The starting design is an 86-residue minibinder directed at human brain fatty acid-binding protein. Modelling does not place it on the target with any confidence, so it has no contacts we can rely on.

Target: VEAFCATWKLTNSQNFDEYMKALGVGFATRQVGNVTKPTVIISQEGDKVVIRTLSTFKNTEISFQLGEEFDETTADDRNCKSVVSLDGDKLVHIQKWDGKETNFVREIKDGKMVMTLTFGDVVAVRHYEKA

Starting design: MRIDLELSEETFRKLLGSLVAVVRAQQARGEDAYIEVYEKDGARVYSLEFDDDDDPSLVAYLALGRKGDRFTFKARSEPREHRRHR

The two are predicted to dock like this:
């Protein structure tokens, strides 16, 4: 997980409006999401991984052990049962709520973090660079 | 649904620009979207109204406000009963 531990700043986003719309995120919230460039801080604290997402919209923090299910309340107010695990060199985050599922796959490519978000047929890609 | 946020100046300007573009696009399609700018209690307010694209029975009301160095965004959706025109 050490490769992901850094402070990351969003630099590019593709299809995120459609992803949010598919999740049921309302129009006004999507407009804020479309213009916001969050800072994501990934770190290890003891035997836990901590991911902080800082933005003008909302600040969130999750703390977990890899492979262990935890309760997550998302920035768009979904209450999820979530798990984050390593699949090779990919950091896979699965969120489940109300019989639905979405996932985020984070990869390090050329020192940059590429996050692929999938919900059903909808795929968004967000690119982050070290701050 | 209600949103009430304080924004950086940069985010405010980007959001305002994006919302004005949405208003213009909806107006070009013959829809009743509009923007109104006024002053209230020392704040400049950009008030915007759109059809809610997730629920056509709702109208989205958005307000962007500037007072000194403070920038705010407020939003709510309300049942369509009578659309305001100015």
């Amino acid at each position: 997980v050490e490769a992901f531990c850094a402070t990351w700043k969003l630099t590019n986003s593709q299809n995120f409006d459609e992803y949010m719309k598919a999740l049921g995120v309302g129009f006004a919230t999507r407009q804020v999401g479309n213009v916001t460039k969050p800072t994501v801080i990934i770190s290890q604290e003891g035997d836990k991984v901590v991911i902080r997402t800082l933005s003008t919209f909302k600040n969130t923090e999750i703390s977990f052990q890899l492979g262990e299910e935890f309760d997550e309340t998302t920035a768009d107010d979904r209450n999820c049962k979530s798990v984050v695990s390593l699949d090779g060199d990919k950091l896979v985050h699965i969120q489940k709520w109300d019989g639905k599922e979405t996932n985020f796959v984070r990869e390090i490519k050329d020192g940059k973090m590429v996050m692929t978000l999938t919900f059903g047929d909808v795929v968004a890609v967000r690119h982050y660079e070290k701050a | 649904m209600r949103i009430d946020l304080e924004l950086s100046e940069e985010t405010f300007r980007k959001l305002l620009g994006s919302l004005v573009a949405v208003v213009r696009a909806q107006q070009a399609r013959g829809e009743d979207a509009y923007i109104e700018v006024y002053e209230k209690d020392g704040a400049r307010v950009y008030s915007l109204e759109f059809d809610d694209d997730d629920d056509p029975s709702l109208v989205a009301y958005l307000a962007l406000g500037r007072k000194g160095d403070r920038f705010t965004f407020k939003a709510r959706s309300e049942p369509r009963e009578h659309r305001r025109h100015r």

All structures and binding effects described here are computed, not measured.

## Variant 1: K14W, L62W

Here K14W and L62W together lower predicted binding. They put bulky tryptophans in the binder's first helix and fourth strand, but without a reliable pose neither can be tied to a clash. The start remains the working design.

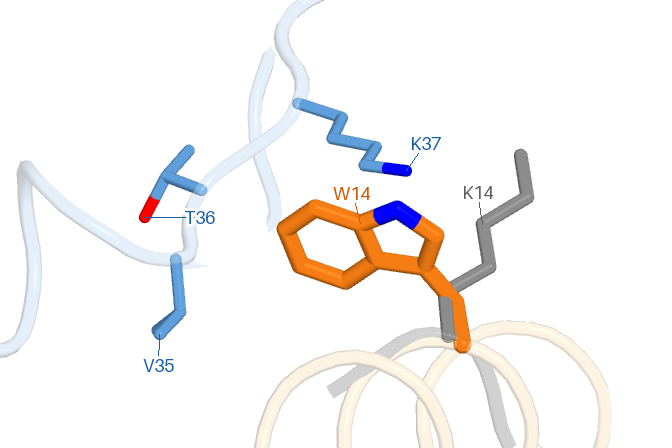
K14W near target Val35, Thr36 and Lys37, with the old binder overlaid on the new pose, the old side chain gray, the new one orange and target residues blue. In every panel, a dashed line is a polar contact in that particular model; the discussion ignores those that don't recur across predictions.

## Variant 2: L19Y

L19Y, applied to helix 1, yields a looser binder in the model and is dropped. The larger, more polar ring may fit poorly, though the placement is too uncertain to tell.

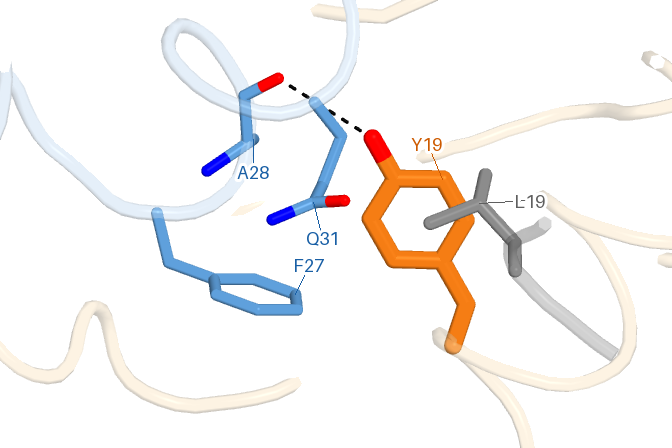
L19Y with target Phe27, Ala28 and Gln31.

## Variant 3: D53W

With D53W, computed binding comes out weaker than for the working design. A small acid in a binder loop becomes a large aromatic, and no dependable contacts explain the loss.

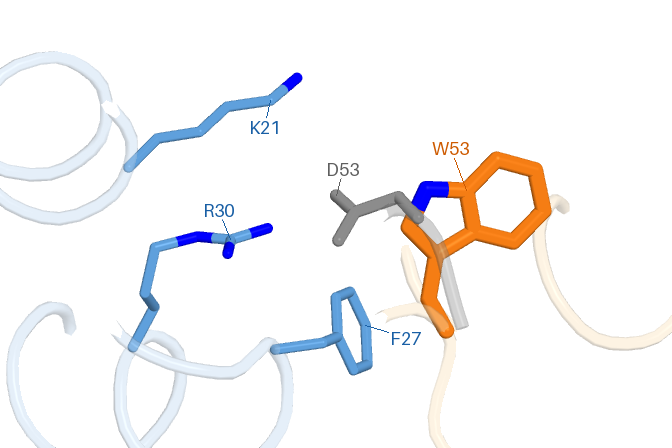
D53W with target Lys21, Phe27 and Arg30.

## Variant 4: I3V, F73L

There is reason to expect that I3V with F73L makes binding neither stronger nor weaker. Both trim hydrophobic side chains, in strands 1 and 5, and the binder's position stays unresolved. Neither is kept.

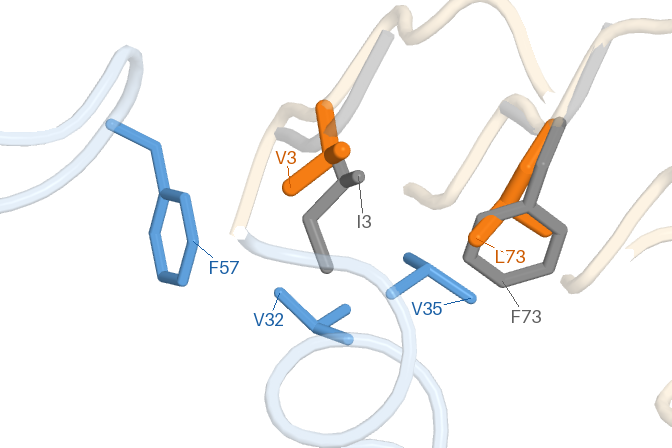
I3V and F73L near target Val32, Val35 and Phe57, old binder overlaid on the new pose.

## Variant 5: T11Y, D54E

The predicted consequence of T11Y with D54E is preserved binding. Adding a ring to helix 1 and lengthening a loop acid does not settle the pose, and the working design stands.

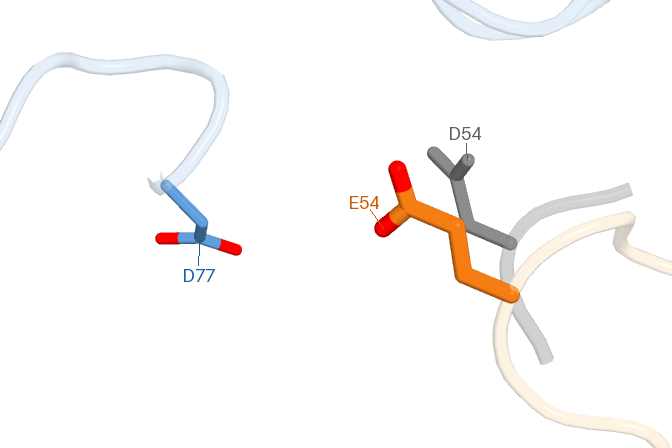
D54E with target Asp77, old binder superposed on the new pose.

## Variant 6: M1S

M1S hurts binding in the calculation and is set aside. The binder's first residue becomes small and polar, but the docking is too doubtful to show why that matters.

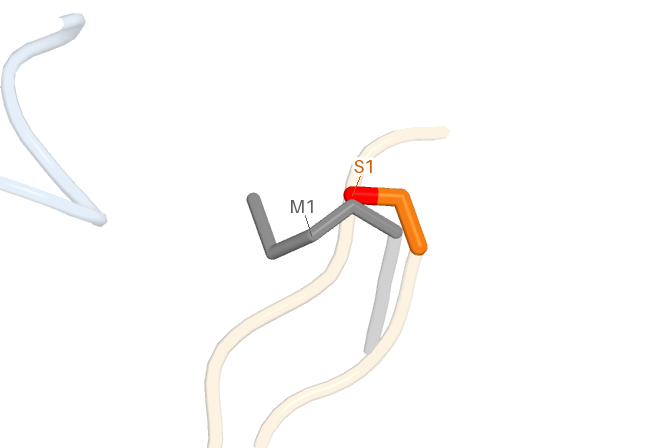
M1S, old binder overlaid on the new pose, with no target residue near enough to draw.

## Variant 7: T11Y, D53V

Here T11Y with D53V lowers predicted binding, again without a trustworthy pose. T11Y was part of a neutral pair earlier, so suspicion falls on replacing the loop aspartate with hydrophobic valine, although this variant cannot establish that.

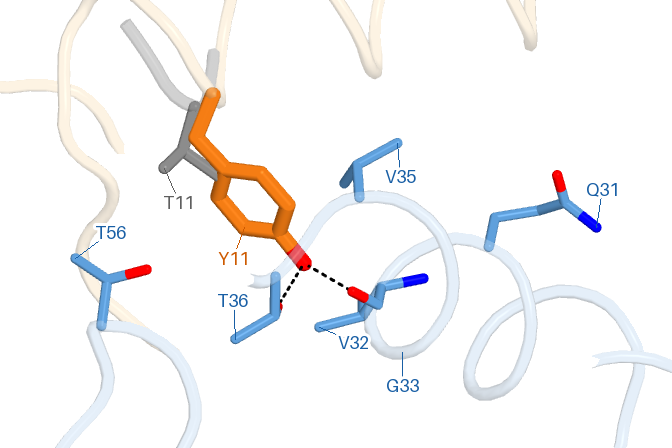
T11Y with target residues including Val35, Thr36 and Thr56.

## Variant 8: L5M, L62M

L5M and L62M, applied to strands 1 and 4, yield a binder modelled as equivalent to the working design. Methionine keeps both sites hydrophobic while adding flexibility. No clear pose emerges, and the leucines stay.

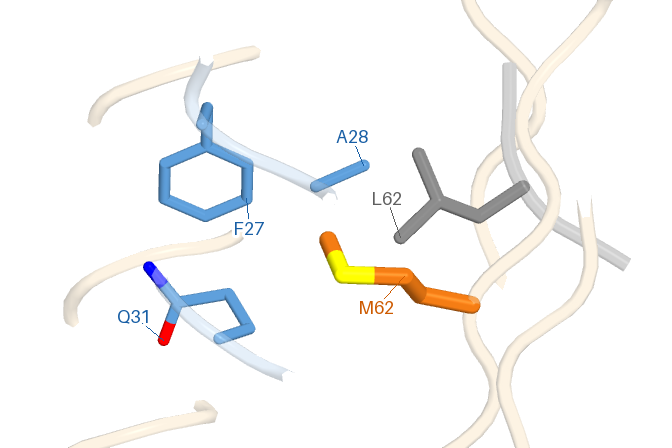
L62M with target Phe27, Ala28 and Gln31.

## Variant 9: L19A

With L19A, computed binding comes out about equal to the working design, which keeps its leucine. Shrinking this helix residue seems easier to tolerate than enlarging it to tyrosine, though its contacts remain undefined.

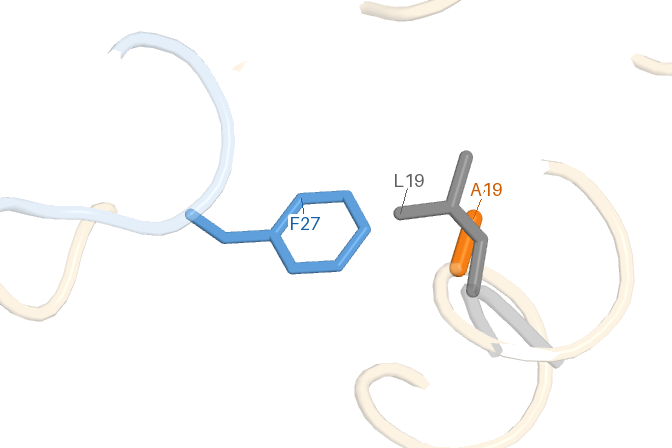
L19A with target Phe27, old binder overlaid on the new pose.

## Variant 10: L5W, L15W

We can expect L5W with L15W to weaken binding, so neither goes forward. Two indoles in place of leucines might crowd strand 1 and helix 1, but there is no firm pose to check this against.

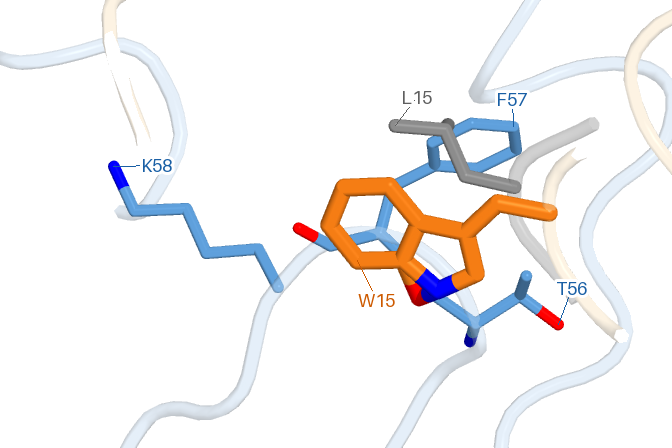
L15W near target Thr56, Phe57 and Lys58, old binder superposed on the new pose.

## Variant 11: M1F

The modelled consequence of M1F is preserved binding, and methionine is retained. Set beside the serine result, this suggests a preference for a hydrophobic first residue, though the binder is still not reliably placed.

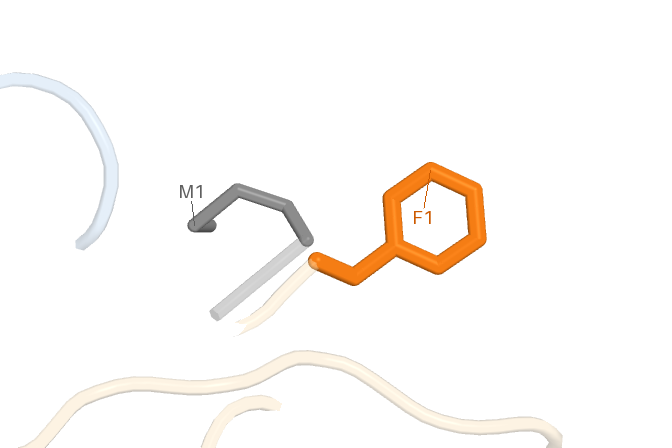
M1F, old binder overlaid on the new pose, with no target residue within drawing range.

## Variant 12: D53E

D53E slightly hurts predicted binding, leaving the start as the working design. The loop keeps its charge and gains only a methylene; the uncertain pose offers no explanation.

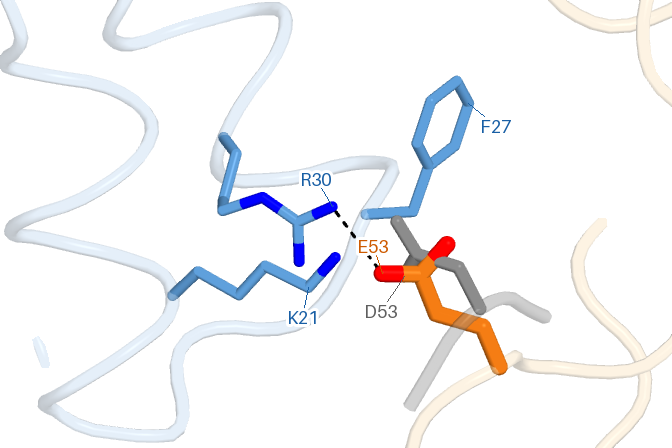
D53E with target Lys21, Phe27 and Arg30.

## Variant 13: T11E, D53P

Here T11E with D53P raises predicted binding greatly, and the binder now takes a well-defined position. Its Glu11, in helix 1, lies against target Val35, Thr36 and Thr56 and hydrogen-bonds to Thr56. Its Pro53 rests on target Phe27.

Both make chemical sense: glutamate offers an acceptor to a threonine, while proline stiffens a loop and presents a nonpolar ring to an aromatic one. The credit cannot be divided, and both enter the working design.

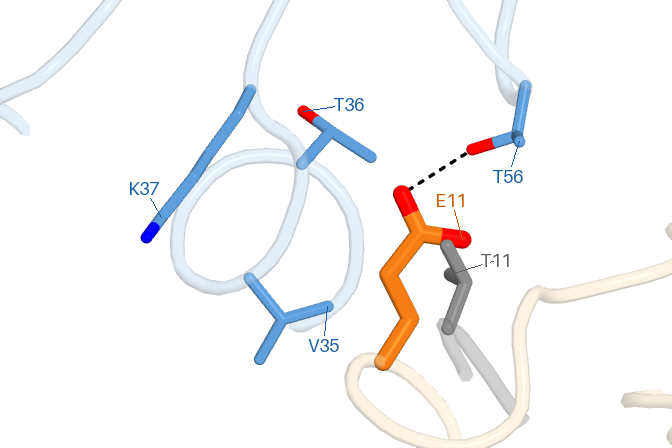
T11E with target Val35, Thr36, Lys37 and Thr56.

## Variant 14: D54Q

D54Q, applied to this new working design, yields a far looser binder in the model. The binder's loop residue Asp54 makes a salt bridge with target Arg30 and a hydrogen bond to the backbone of target Phe27. With glutamine, which is neutral and longer, the defined pose disappears. The aspartate probably anchors this loop, and it stays.

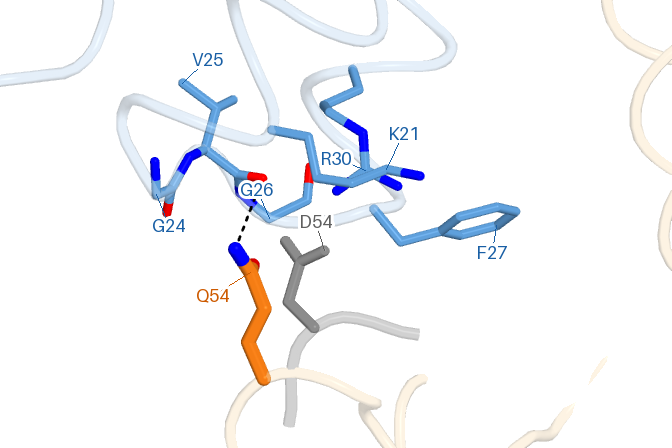
D54Q near target residues including Lys21, Phe27 and Arg30, old binder overlaid on the new pose.

## Variant 15: I3M, V45I

With I3M and V45I, computed binding comes out slightly stronger, and both are carried forward. In binder strand 1, Met3 touches target Ala28 and Thr29 just as isoleucine does. Position 45, in strand 3, has no consistent target partner either way. Subtler packing may be responsible, since the contacts do not explain the gain.

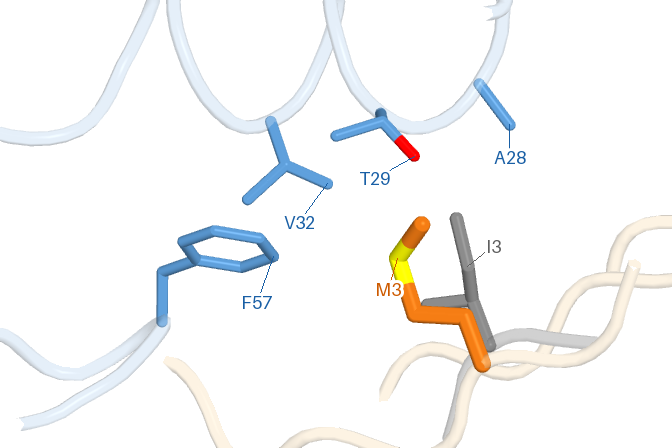
I3M with target Ala28, Thr29, Val32 and Phe57.

## Variant 16: L62Y

There is reason to expect that L62Y makes binding stronger. Leucine at this strand 4 position makes no lasting contact with the target, whereas tyrosine reaches target Phe27 and Ala28 and hydrogen-bonds to the Ala28 backbone. Binder Met1 also comes to lie against Ala28. A ring tipped with a hydroxyl plausibly suits this patch, where nonpolar side chains adjoin an accessible backbone. Tyr62 joins the working design.

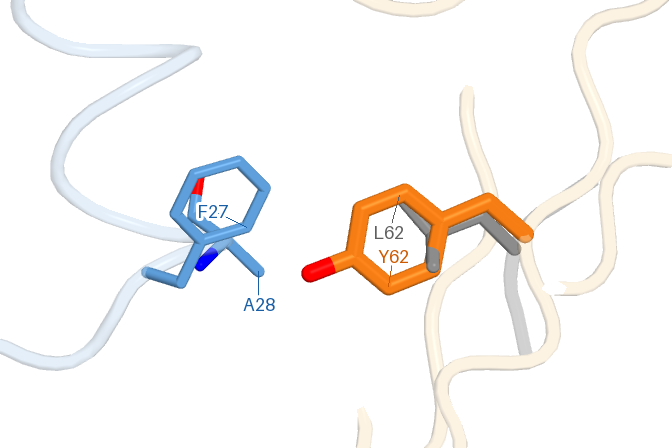
L62Y with target Phe27 and Ala28.

## Variant 17: E11Y

The predicted consequence of E11Y is greatly weakened binding. Binder Glu11 contacts target Val35 and Thr56, with a hydrogen bond to the latter. Tyrosine covers both, plus Thr36, but hydrogen-bonds to the backbone of target Lys37 instead.

The effects spread. Binder Ser18 gains a hydrogen bond to target Gln31, but binder Met1 leaves target Ala28, Leu5 leaves target Phe57, and Tyr62 loses its bond to the target backbone. The ring probably shifts the binder's seating, and losing the negative charge may add to the cost. Glu11 stays.

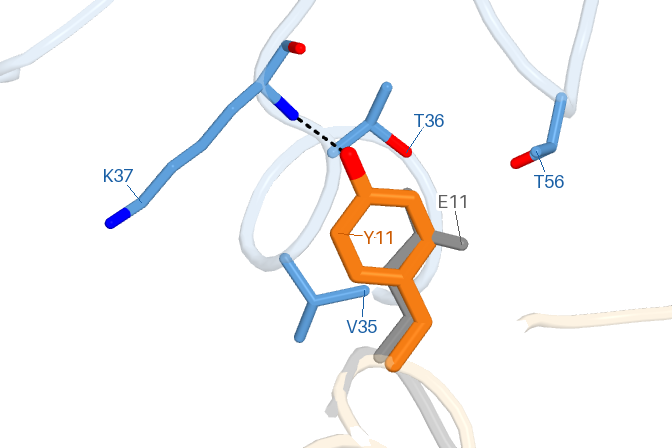
E11Y with target Val35, Thr36, Lys37 and Thr56.

## Variant 18: L19A, H82Q

L19A with H82Q neither helps nor hurts computed binding, and the pair is not kept. Binder Leu19 sits against target Phe27, while alanine only grazes target Gln31. Binder Tyr62 gives up Phe27 and its hydrogen bond to the Ala28 backbone for packing and hydrogen bonding with Gln31, which may compensate. Loop position 82 has no persistent target contact as either residue.

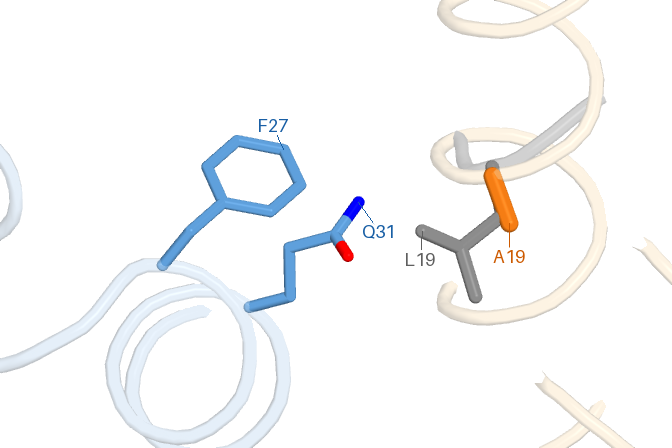
L19A with target Phe27 and Gln31.

## What the target favors

The best design overall carries I3M, T11E, V45I, D53P and L62Y. Its interface is confidently modelled, and its predicted binding is far better than the start's.

Final design: MRMDLELSEEEFRKLLGSLVAVVRAQQARGEDAYIEVYEKDGARIYSLEFDDPDDPSLVAYYALGRKGDRFTFKARSEPREHRRHR

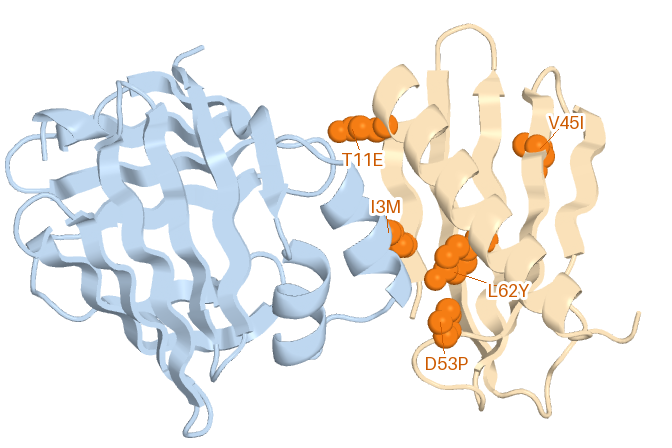
The final complex, with the target pale blue, the binder pale orange and side chains that differ from the start as orange spheres.

The predictions favor nonpolar cover for target Phe27, supplied by binder Leu19, Val22, Phe50, Pro53 and Tyr62. Tyrosine at 62 adds a hydrogen bond to the target backbone and is the one gain shown in isolation. The hydrophobic face continues with binder Met1 and Met3 on target Ala28, Leu15 on target Gln31, and Leu5 and Phe73 on target Val32, with Leu5 also reaching target Phe57.

They also favor two binder acids: glutamate at 11, hydrogen-bonded to target Thr56, and aspartate at 54, paired with target Arg30. Once the pose is defined, tyrosine at 11 and glutamine at 54 are the clearest things to avoid. With less structural support, the predictions also disfavor serine at 1, tyrosine at 19, tryptophan at 53 and the tryptophan pairs at 14 and 62 or 5 and 15. Well-placed polar contacts around a snug hydrophobic patch appear to count for more than added bulk.